Mutating a nanobody against a Solobacterium PRD domain-containing protein

Target, the Solobacterium protein (possibly a single domain of it): MIDKNSIIERLDILREANIISPTVRKKSELVVNRFLDISDDFDQEKMDVFCVHLAIALSRVEKGECESETDENIVAEIKKNGNYNEASKILNEIEDLFQMEIPEGEKILLLIHICNLLER

Starting nanobody: QVQLVESGGGLVQAGGSLRLSCAASGSIRVILEPGWYRQAPGKERELVAAITARGRTKYADSVKGRFTISRDNAKNTVYLQMNSLKPEDTAVYYCNFEIAGTRGGGIYSDNYWGKGTPVTVSS

A model of the two together, with the target as the first chain:
Amino acid sequence: MIDKNSIIERLDILREANIISPTVRKKSELVVNRFLDISDDFDQEKMDVFCVHLAIALSRVEKGECESETDENIVAEIKKNGNYNEASKILNEIEDLFQMEIPEGEKILLLIHICNLLER
Amino acid sequence: QVQLVESGGGLVQAGGSLRLSCAASGSIRVILEPGWYRQAPGKERELVAAITARGRTKYADSVKGRFTISRDNAKNTVYLQMNSLKPEDTAVYYCNFEIAGTRGGGIYSDNYWGKGTPVTVSS
């Protein structure tokens, strides 16, 4: 069972340090809640890591910032992951939920974390 | 880039005490969760203690009541006070920091590990 307090503390610390905006903090919690609705058997440490990376990625998207360093080998490797299709669908749901378009470089980074989270 | 410097290990007799410290330096925006792990010869690395950004503590059952983790946010330092040491506490102790920092103009998070500090408890 996931300890949601561990996640909330991380998001609050990032907001208090002005690393993420209040809007990003709220969006990040909504995404995490969506994952918890899917399953309670996710790994706690992977969820803790995911929520931080998600929040930072959403902050970059909100600011219109993206480091488009897409390594062809990394892209090829993530597409071979058995969870790639499920992770991609989840990412599309996030885009639809917030009516946003996530740049490809950010999508690849998020897919890596989502695929890792889905390895249970 | 972040570097961790551990200190305070050594040889001590059973029943004795040691205090470990681990200081982080470098491109640090915030420390989310520092902790201590240990690895005895032939065993897997195990969590000893962790303290969250908000001060909540976690301890391995084998050290509860004997070890105390604390942090000094101004110094980016975590401490492990080890009392009532037993021979089975003999291990290399590693600090671990979950840190949000800067890299290439952006903000990233990662886990950083110290090199380890040996602790030997003799009977």

The site was largely helical. It combined the target's hydrophobic Ile13, Leu14, Ile19, Val52 and Ile56 with many acidic residues, including Glu9, Asp12, Glu16, Glu65 and Glu67, and the basic Arg10 and Arg60. The nanobody reached it with all three CDR loops. Numbering is sequential along each chain, not by an antibody scheme. All structures and outcomes here are computed predictions, untested by experiment.

Design 1. V30W, R56N and A100V were made in the starting nanobody. Val30 had rested on target Ile13 and Ile19, Arg56 had formed salt bridges with target Asp3 and Glu9, and Ala100 had grazed target Leu14 and Ile19. Following these mutations, the complex showed impaired predicted binding. It could not be modelled reliably, so crowding and lost charge pairing were only possible explanations.

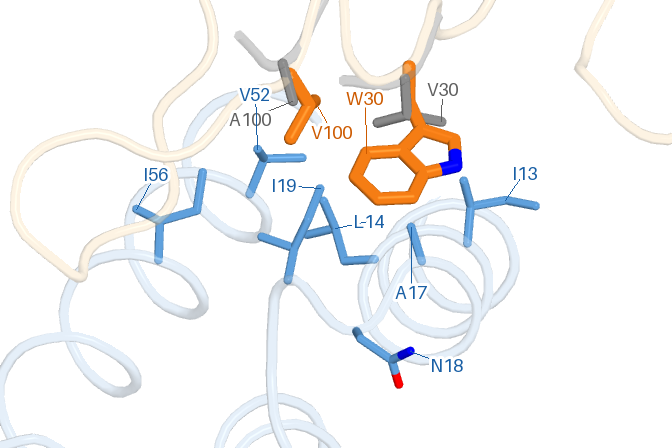
V30W and A100V overlaid on the earlier pose near target Ile13, Leu14 and Ile19, with old side chains gray, new ones orange and target residues blue. Throughout, dashed lines are the polar contacts of just the one model drawn; the discussion ignores those that don't recur across predictions.

Design 2. R54H, E98R and I107P came next. Arg54 had paired with target Asp12 and Glu16, and Glu98 with target Arg10. Ile107 had lain against target Ile19, its backbone hydrogen-bonded to target Arg60. In this binder, the mutations reduced predicted binding. Again no dependable pose emerged. Placing an arginine opposite Arg10 may have caused repulsion, but this was not tested alone.

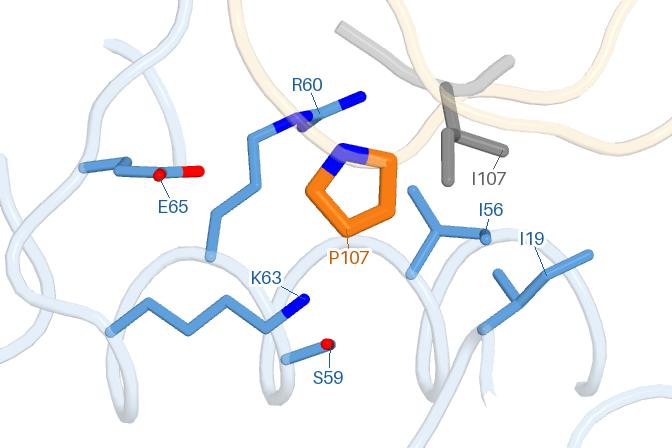
I107P near target Ile19, Ile56 and Arg60.

Design 3. D110G replaced a CDR3 aspartate that had no lasting target contact. In simulations of the complex, the variant was predicted to bind more favorably than the starting nanobody, and it was carried forward. Gly110 made no steady contact either, leaving the gain unexplained. Shedding a negative charge against an acidic target, or freeing the loop backbone, may have helped.

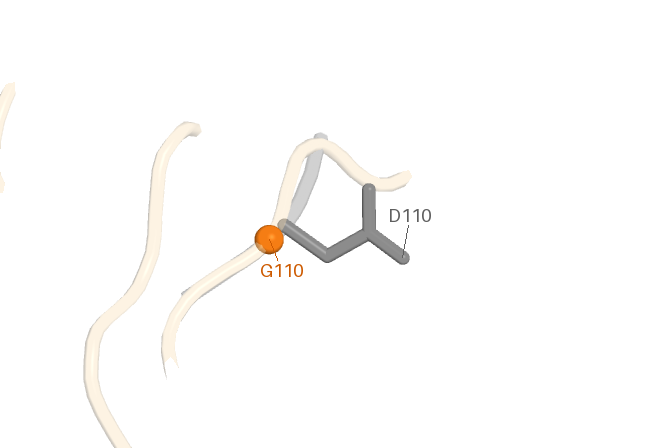
D110G, with no target residue close enough to draw.

Design 4. G101Y and G106L replaced two CDR3 glycines, neither in steady contact with the target. Versus the best design so far, the variant was predicted to be the stronger binder, and both mutations were kept. Leu106 lay against target Glu65, and binder Tyr108 gained contact with target Glu67, while Tyr101 found no stable partner. The wider footprint or a stiffer loop could have been responsible.

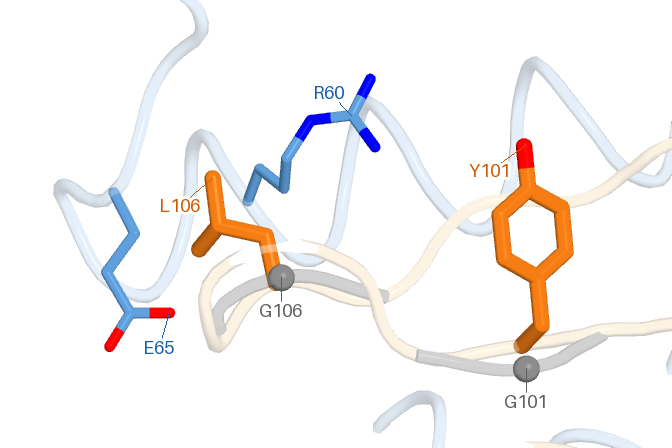
G106L and G101Y, with target Arg60 and Glu65.

Design 5. A100M, L106R and S109M were combined. Ala100 had brushed target Leu14, Ile19 and Ile56, Leu106 had touched target Glu65, and Ser109 had hydrogen-bonded to target His53. The predicted annotation for this set was strongly affinity-reducing. The binder could not be placed with confidence. Two long methionines may have been too much for spaces previously filled by small residues.

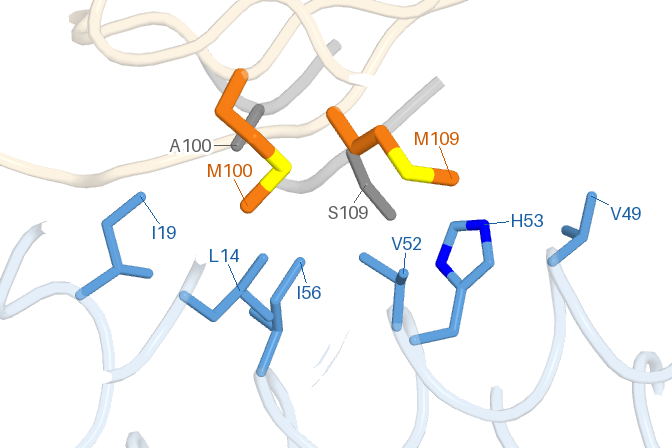
A100M and S109M near target Leu14, Ile19, His53 and Ile56.

Design 6. P34S, R54F and S109G touched all three loops. Pro34 had no steady contact, Arg54 had met target Glu9 and formed a salt bridge with target Glu16, and Ser109 had bonded to target His53. Introducing them gave an improvement in predicted binding, and all three were kept. Phe54 spread across target Glu9, Asp12, Ile13 and Glu16. Gly109 only skimmed the target, and Ser34 stayed clear. Binder Leu32 traded target Val52 for Arg10 and Leu14. The ring plausibly covered Ile13 and the carbon stems of the acidic side chains, though credit could not be divided here.

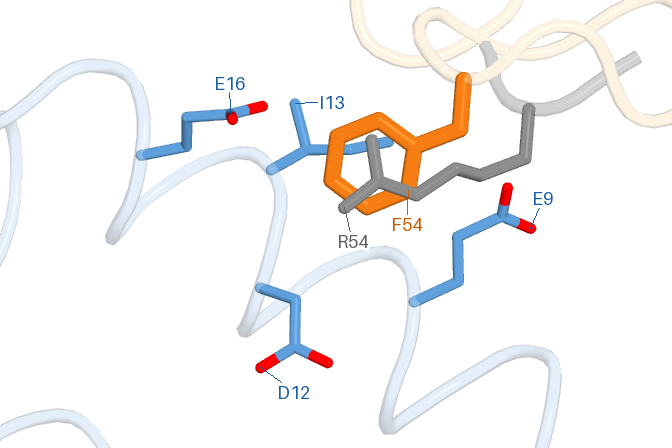
R54F beside target Glu9, Asp12, Ile13 and Glu16.

Design 7. N111Q lengthened a CDR3 side chain that had grazed target Val49. Following the mutation, the complex showed essentially unchanged predicted binding, and design 6 remained the best design so far. Gln111 touched Val49 just as lightly, so the extra methylene apparently added little.

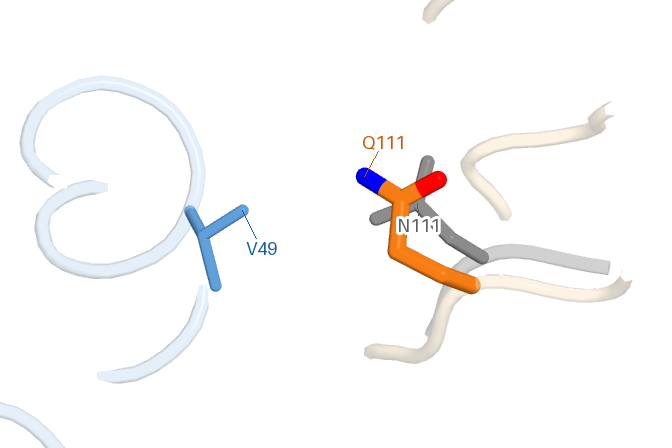
N111Q near target Val49.

Design 8. T52L, F54P and I107P were made together. Thr52 had hydrogen-bonded to target Glu9, Phe54 had covered the target helix from Glu9 to Glu16, and Ile107 had contacted target Ile19 and Arg60. In this binder, the mutations reduced predicted binding. Leu52 and Pro54 hardly reached the helix. Pro107 kept the backbone bond to Arg60 but left Ile19 for target Ile56, Arg60 and Lys63, and binder Val30 also lost Ile19. Thinner coverage of either patch could have explained the decline.

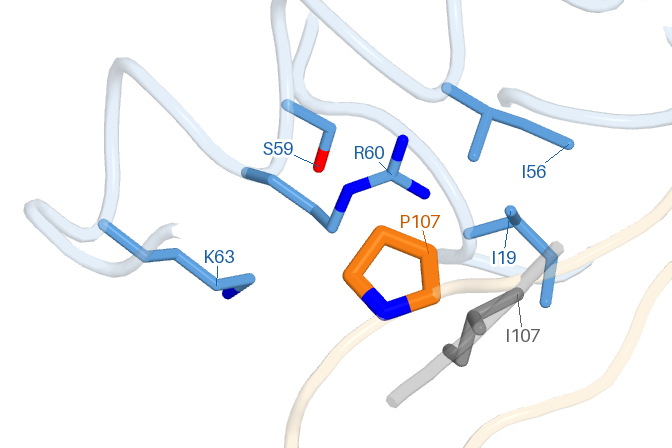
I107P among target Ile19, Ile56, Arg60 and Lys63.

Design 9. T52M, A53G and F54Y altered CDR2, where Thr52 had bonded to target Glu9, Ala53 had touched target Ile13, and Phe54 had lain along the same helix. In simulations, the variant was predicted to bind about as favorably as the best design so far, and it was not adopted. Met52 kept contact with Glu9 without the hydrogen bond, while the backbones of Gly53 and Tyr54 bonded to it. Tyr54 still covered Glu9, Asp12 and Ile13 and hydrogen-bonded to target Glu16. Keeping a ring probably preserved the fit.

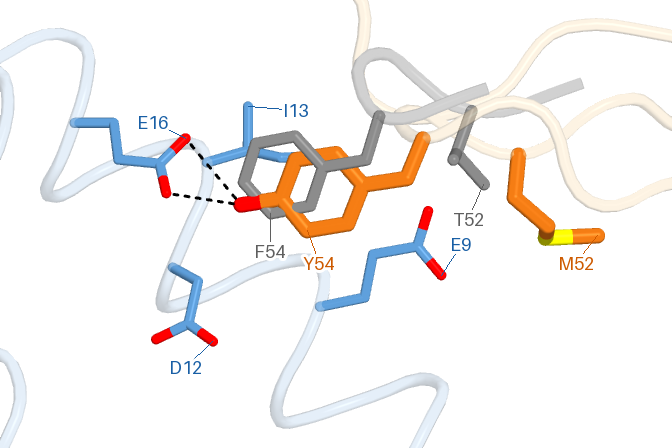
F54Y and T52M beside target Glu9, Asp12, Ile13 and Glu16.

Design 10. T57I changed a CDR2 residue with no persistent target contact. Versus the best design so far, the variant was predicted to be about as good a binder, and it was set aside. Ile57 also stayed off the target, so its hydrophobic side chain presumably had nothing there to bury against.

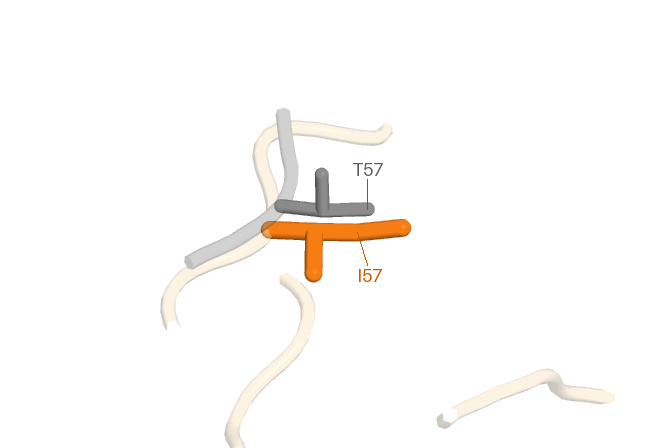
T57I, with no target residue within drawing range.

Design 11. F54K and L106H replaced the ring over target Glu9, Asp12, Ile13 and Glu16 and the leucine against target Glu65. The predicted annotation for the pair was affinity-reducing. Lys54 formed a salt bridge with Glu16 and touched Glu9 and Ile13, but not Asp12. His106 still met Glu65. An exposed charge pair may have been worth less than the ring's broad contact, although His106 could have contributed.

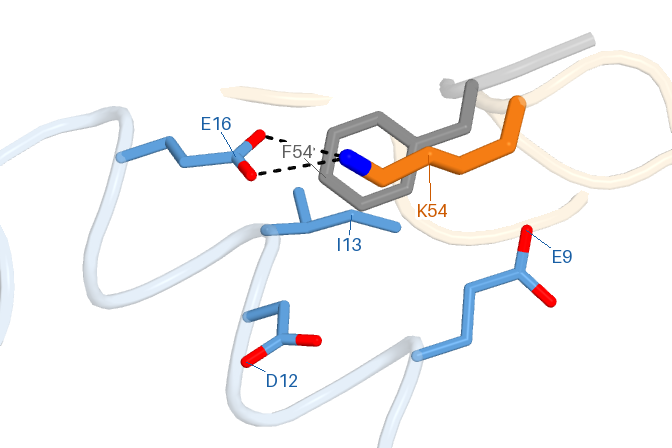
F54K beside target Glu9, Asp12, Ile13 and Glu16.

Design 12. F54G alone removed the side chain that lay over target Glu9, Asp12, Ile13 and Glu16. Introducing it gave a decline in predicted binding. Gly54 retained only a glancing contact with Glu9. This single mutation isolated the position and supported the inference that the ring's coverage mattered.

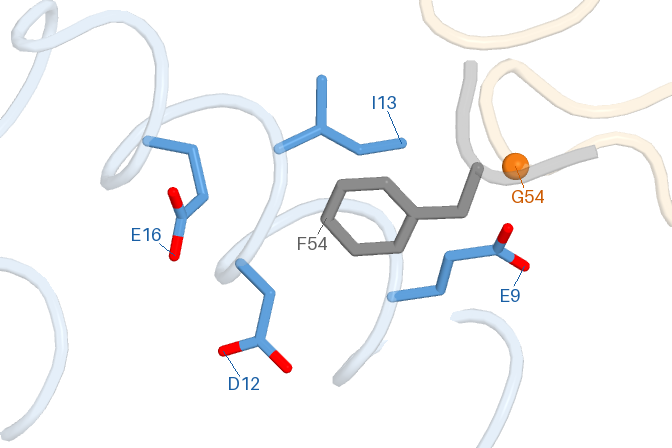
F54G beside target Glu9, Asp12, Ile13 and Glu16.

Design 13. E33Q and Y108F were paired. Glu33 had formed a salt bridge with target Arg10, and Tyr108 had leaned on target Arg60 and hydrogen-bonded to target Glu67. Following these mutations, the complex showed about the same predicted binding, and neither was kept. Gln33 hydrogen-bonded to Arg10, and Phe108 stayed on Arg60 without the Glu67 bond. The charge and the hydroxyl both seemed dispensable, perhaps because each residue still held an arginine.

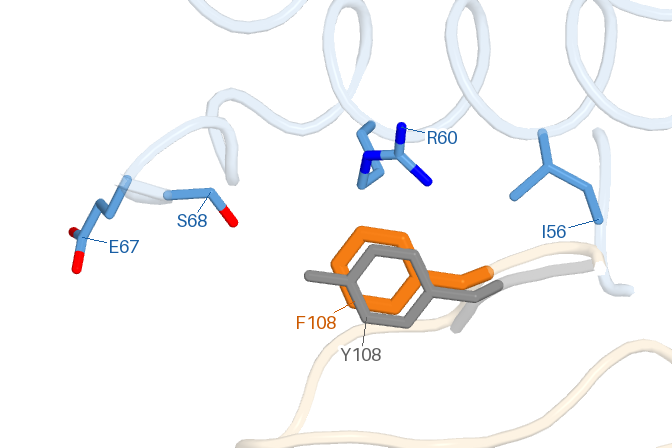
Y108F near target Arg60 and Glu67.

Design 14. R29K, E98D and I107Y came next. Arg29 had bonded to the backbone of target Ala17 and touched target Ile19, Glu98 had paired with target Arg10, and Ile107 had contacted target Ile19 and Arg60. In this binder, the mutations reduced predicted binding. Lys29 lost the Ala17 bond, while Asp98 and Tyr107 kept their partners. Elsewhere, binder Val30 left Ile19 and binder Glu33 came near the like-charged target Asp48, although binder Arg103 gained a salt bridge to target Glu67. A shifted fit was plausible, but no single cause stood out.

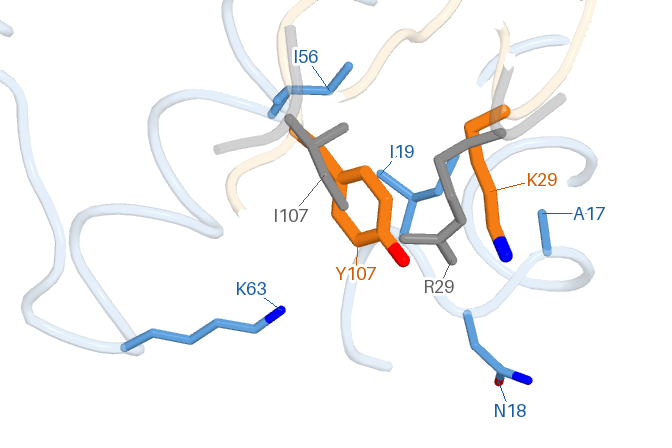
I107Y and R29K near target Ala17, Asn18 and Ile19.

Design 15. R29V and Y108R replaced the arginine on target Ala17 and Ile19 and the tyrosine on target Arg60 and Glu67. In simulations, the variant was predicted to bind about as favorably as the best design so far, which was retained. Val29 kept Ile19 without the Ala17 bond, suggesting that this bond was not essential. Arg108 formed a salt bridge with Glu67, perhaps offsetting its lost contact with Arg60.

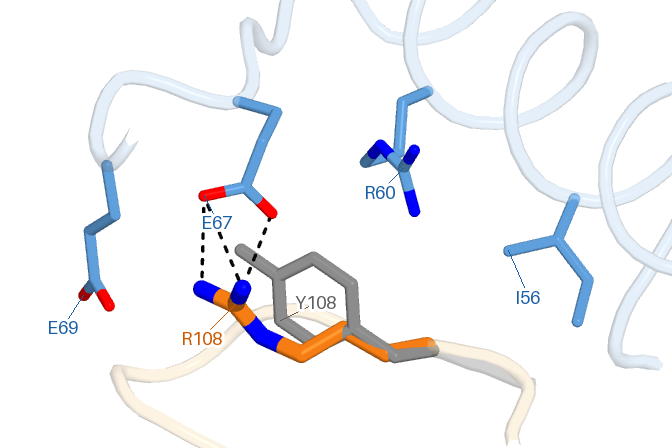
Y108R near target Arg60 and Glu67.

Design 16. I107Y and Y108E changed neighbours in CDR3. Ile107 had contacted target Ile19 and Arg60, and Tyr108 target Arg60 and Glu67. Versus the best design so far, the variant was predicted to be a much weaker binder. Tyr107 kept its contacts. Glu108 formed a salt bridge with Arg60 but sat close to Glu67. Since phenylalanine and arginine had been tolerated here, repulsion was a likely contributor, though Tyr107 had also appeared in design 14, which was likewise predicted to be weaker.

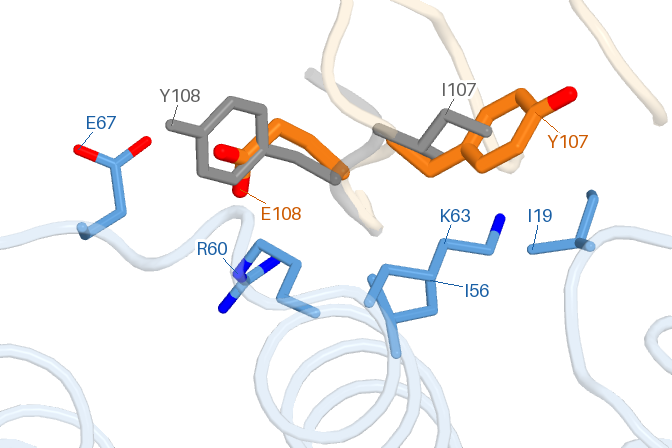
I107Y and Y108E near target Ile19, Arg60 and Glu67.

Design 6 was the best overall, carrying P34S, R54F, G101Y, G106L, S109G and D110G. Its interface was modelled with confidence, and its predicted binding was far better than that of the starting nanobody.

Final sequence: QVQLVESGGGLVQAGGSLRLSCAASGSIRVILESGWYRQAPGKERELVAAITAFGRTKYADSVKGRFTISRDNAKNTVYLQMNSLKPEDTAVYYCNFEIAYTRGGLIYGGNYWGKGTPVTVSS

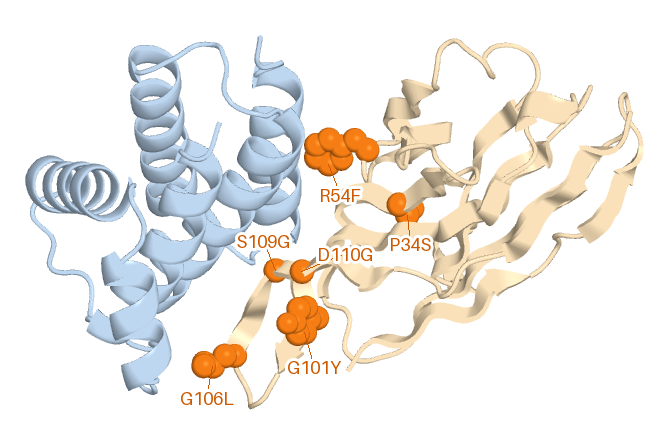
The whole final complex, with the target pale blue, the binder pale orange and side chains that differ from the start as orange spheres.

Against this target, the predictions favored an aromatic ring, phenylalanine or tyrosine, at binder position 54, covering target Glu9, Asp12, Ile13 and Glu16. They favored keeping aliphatic Val30, Leu32 and Ile107 over the patch formed by target Ile13, Leu14 and Ile19, with Leu106 against target Glu65. Binder Arg56 paired with target Glu9, while binder Glu98 and a hydrogen-bonding residue at 33 held target Arg10. Binder position 108 accepted an aromatic or basic side chain, and the best design had small residues at 100, 109 and 110.

The clearest thing to avoid was stripping the side chain from binder position 54. On evidence from combined mutations only, the predictions also disfavored bulk at 30, 100 and 109, proline or tyrosine at 107, a positive charge at 98 facing target Arg10, and a negative charge at 108 beside target Glu67.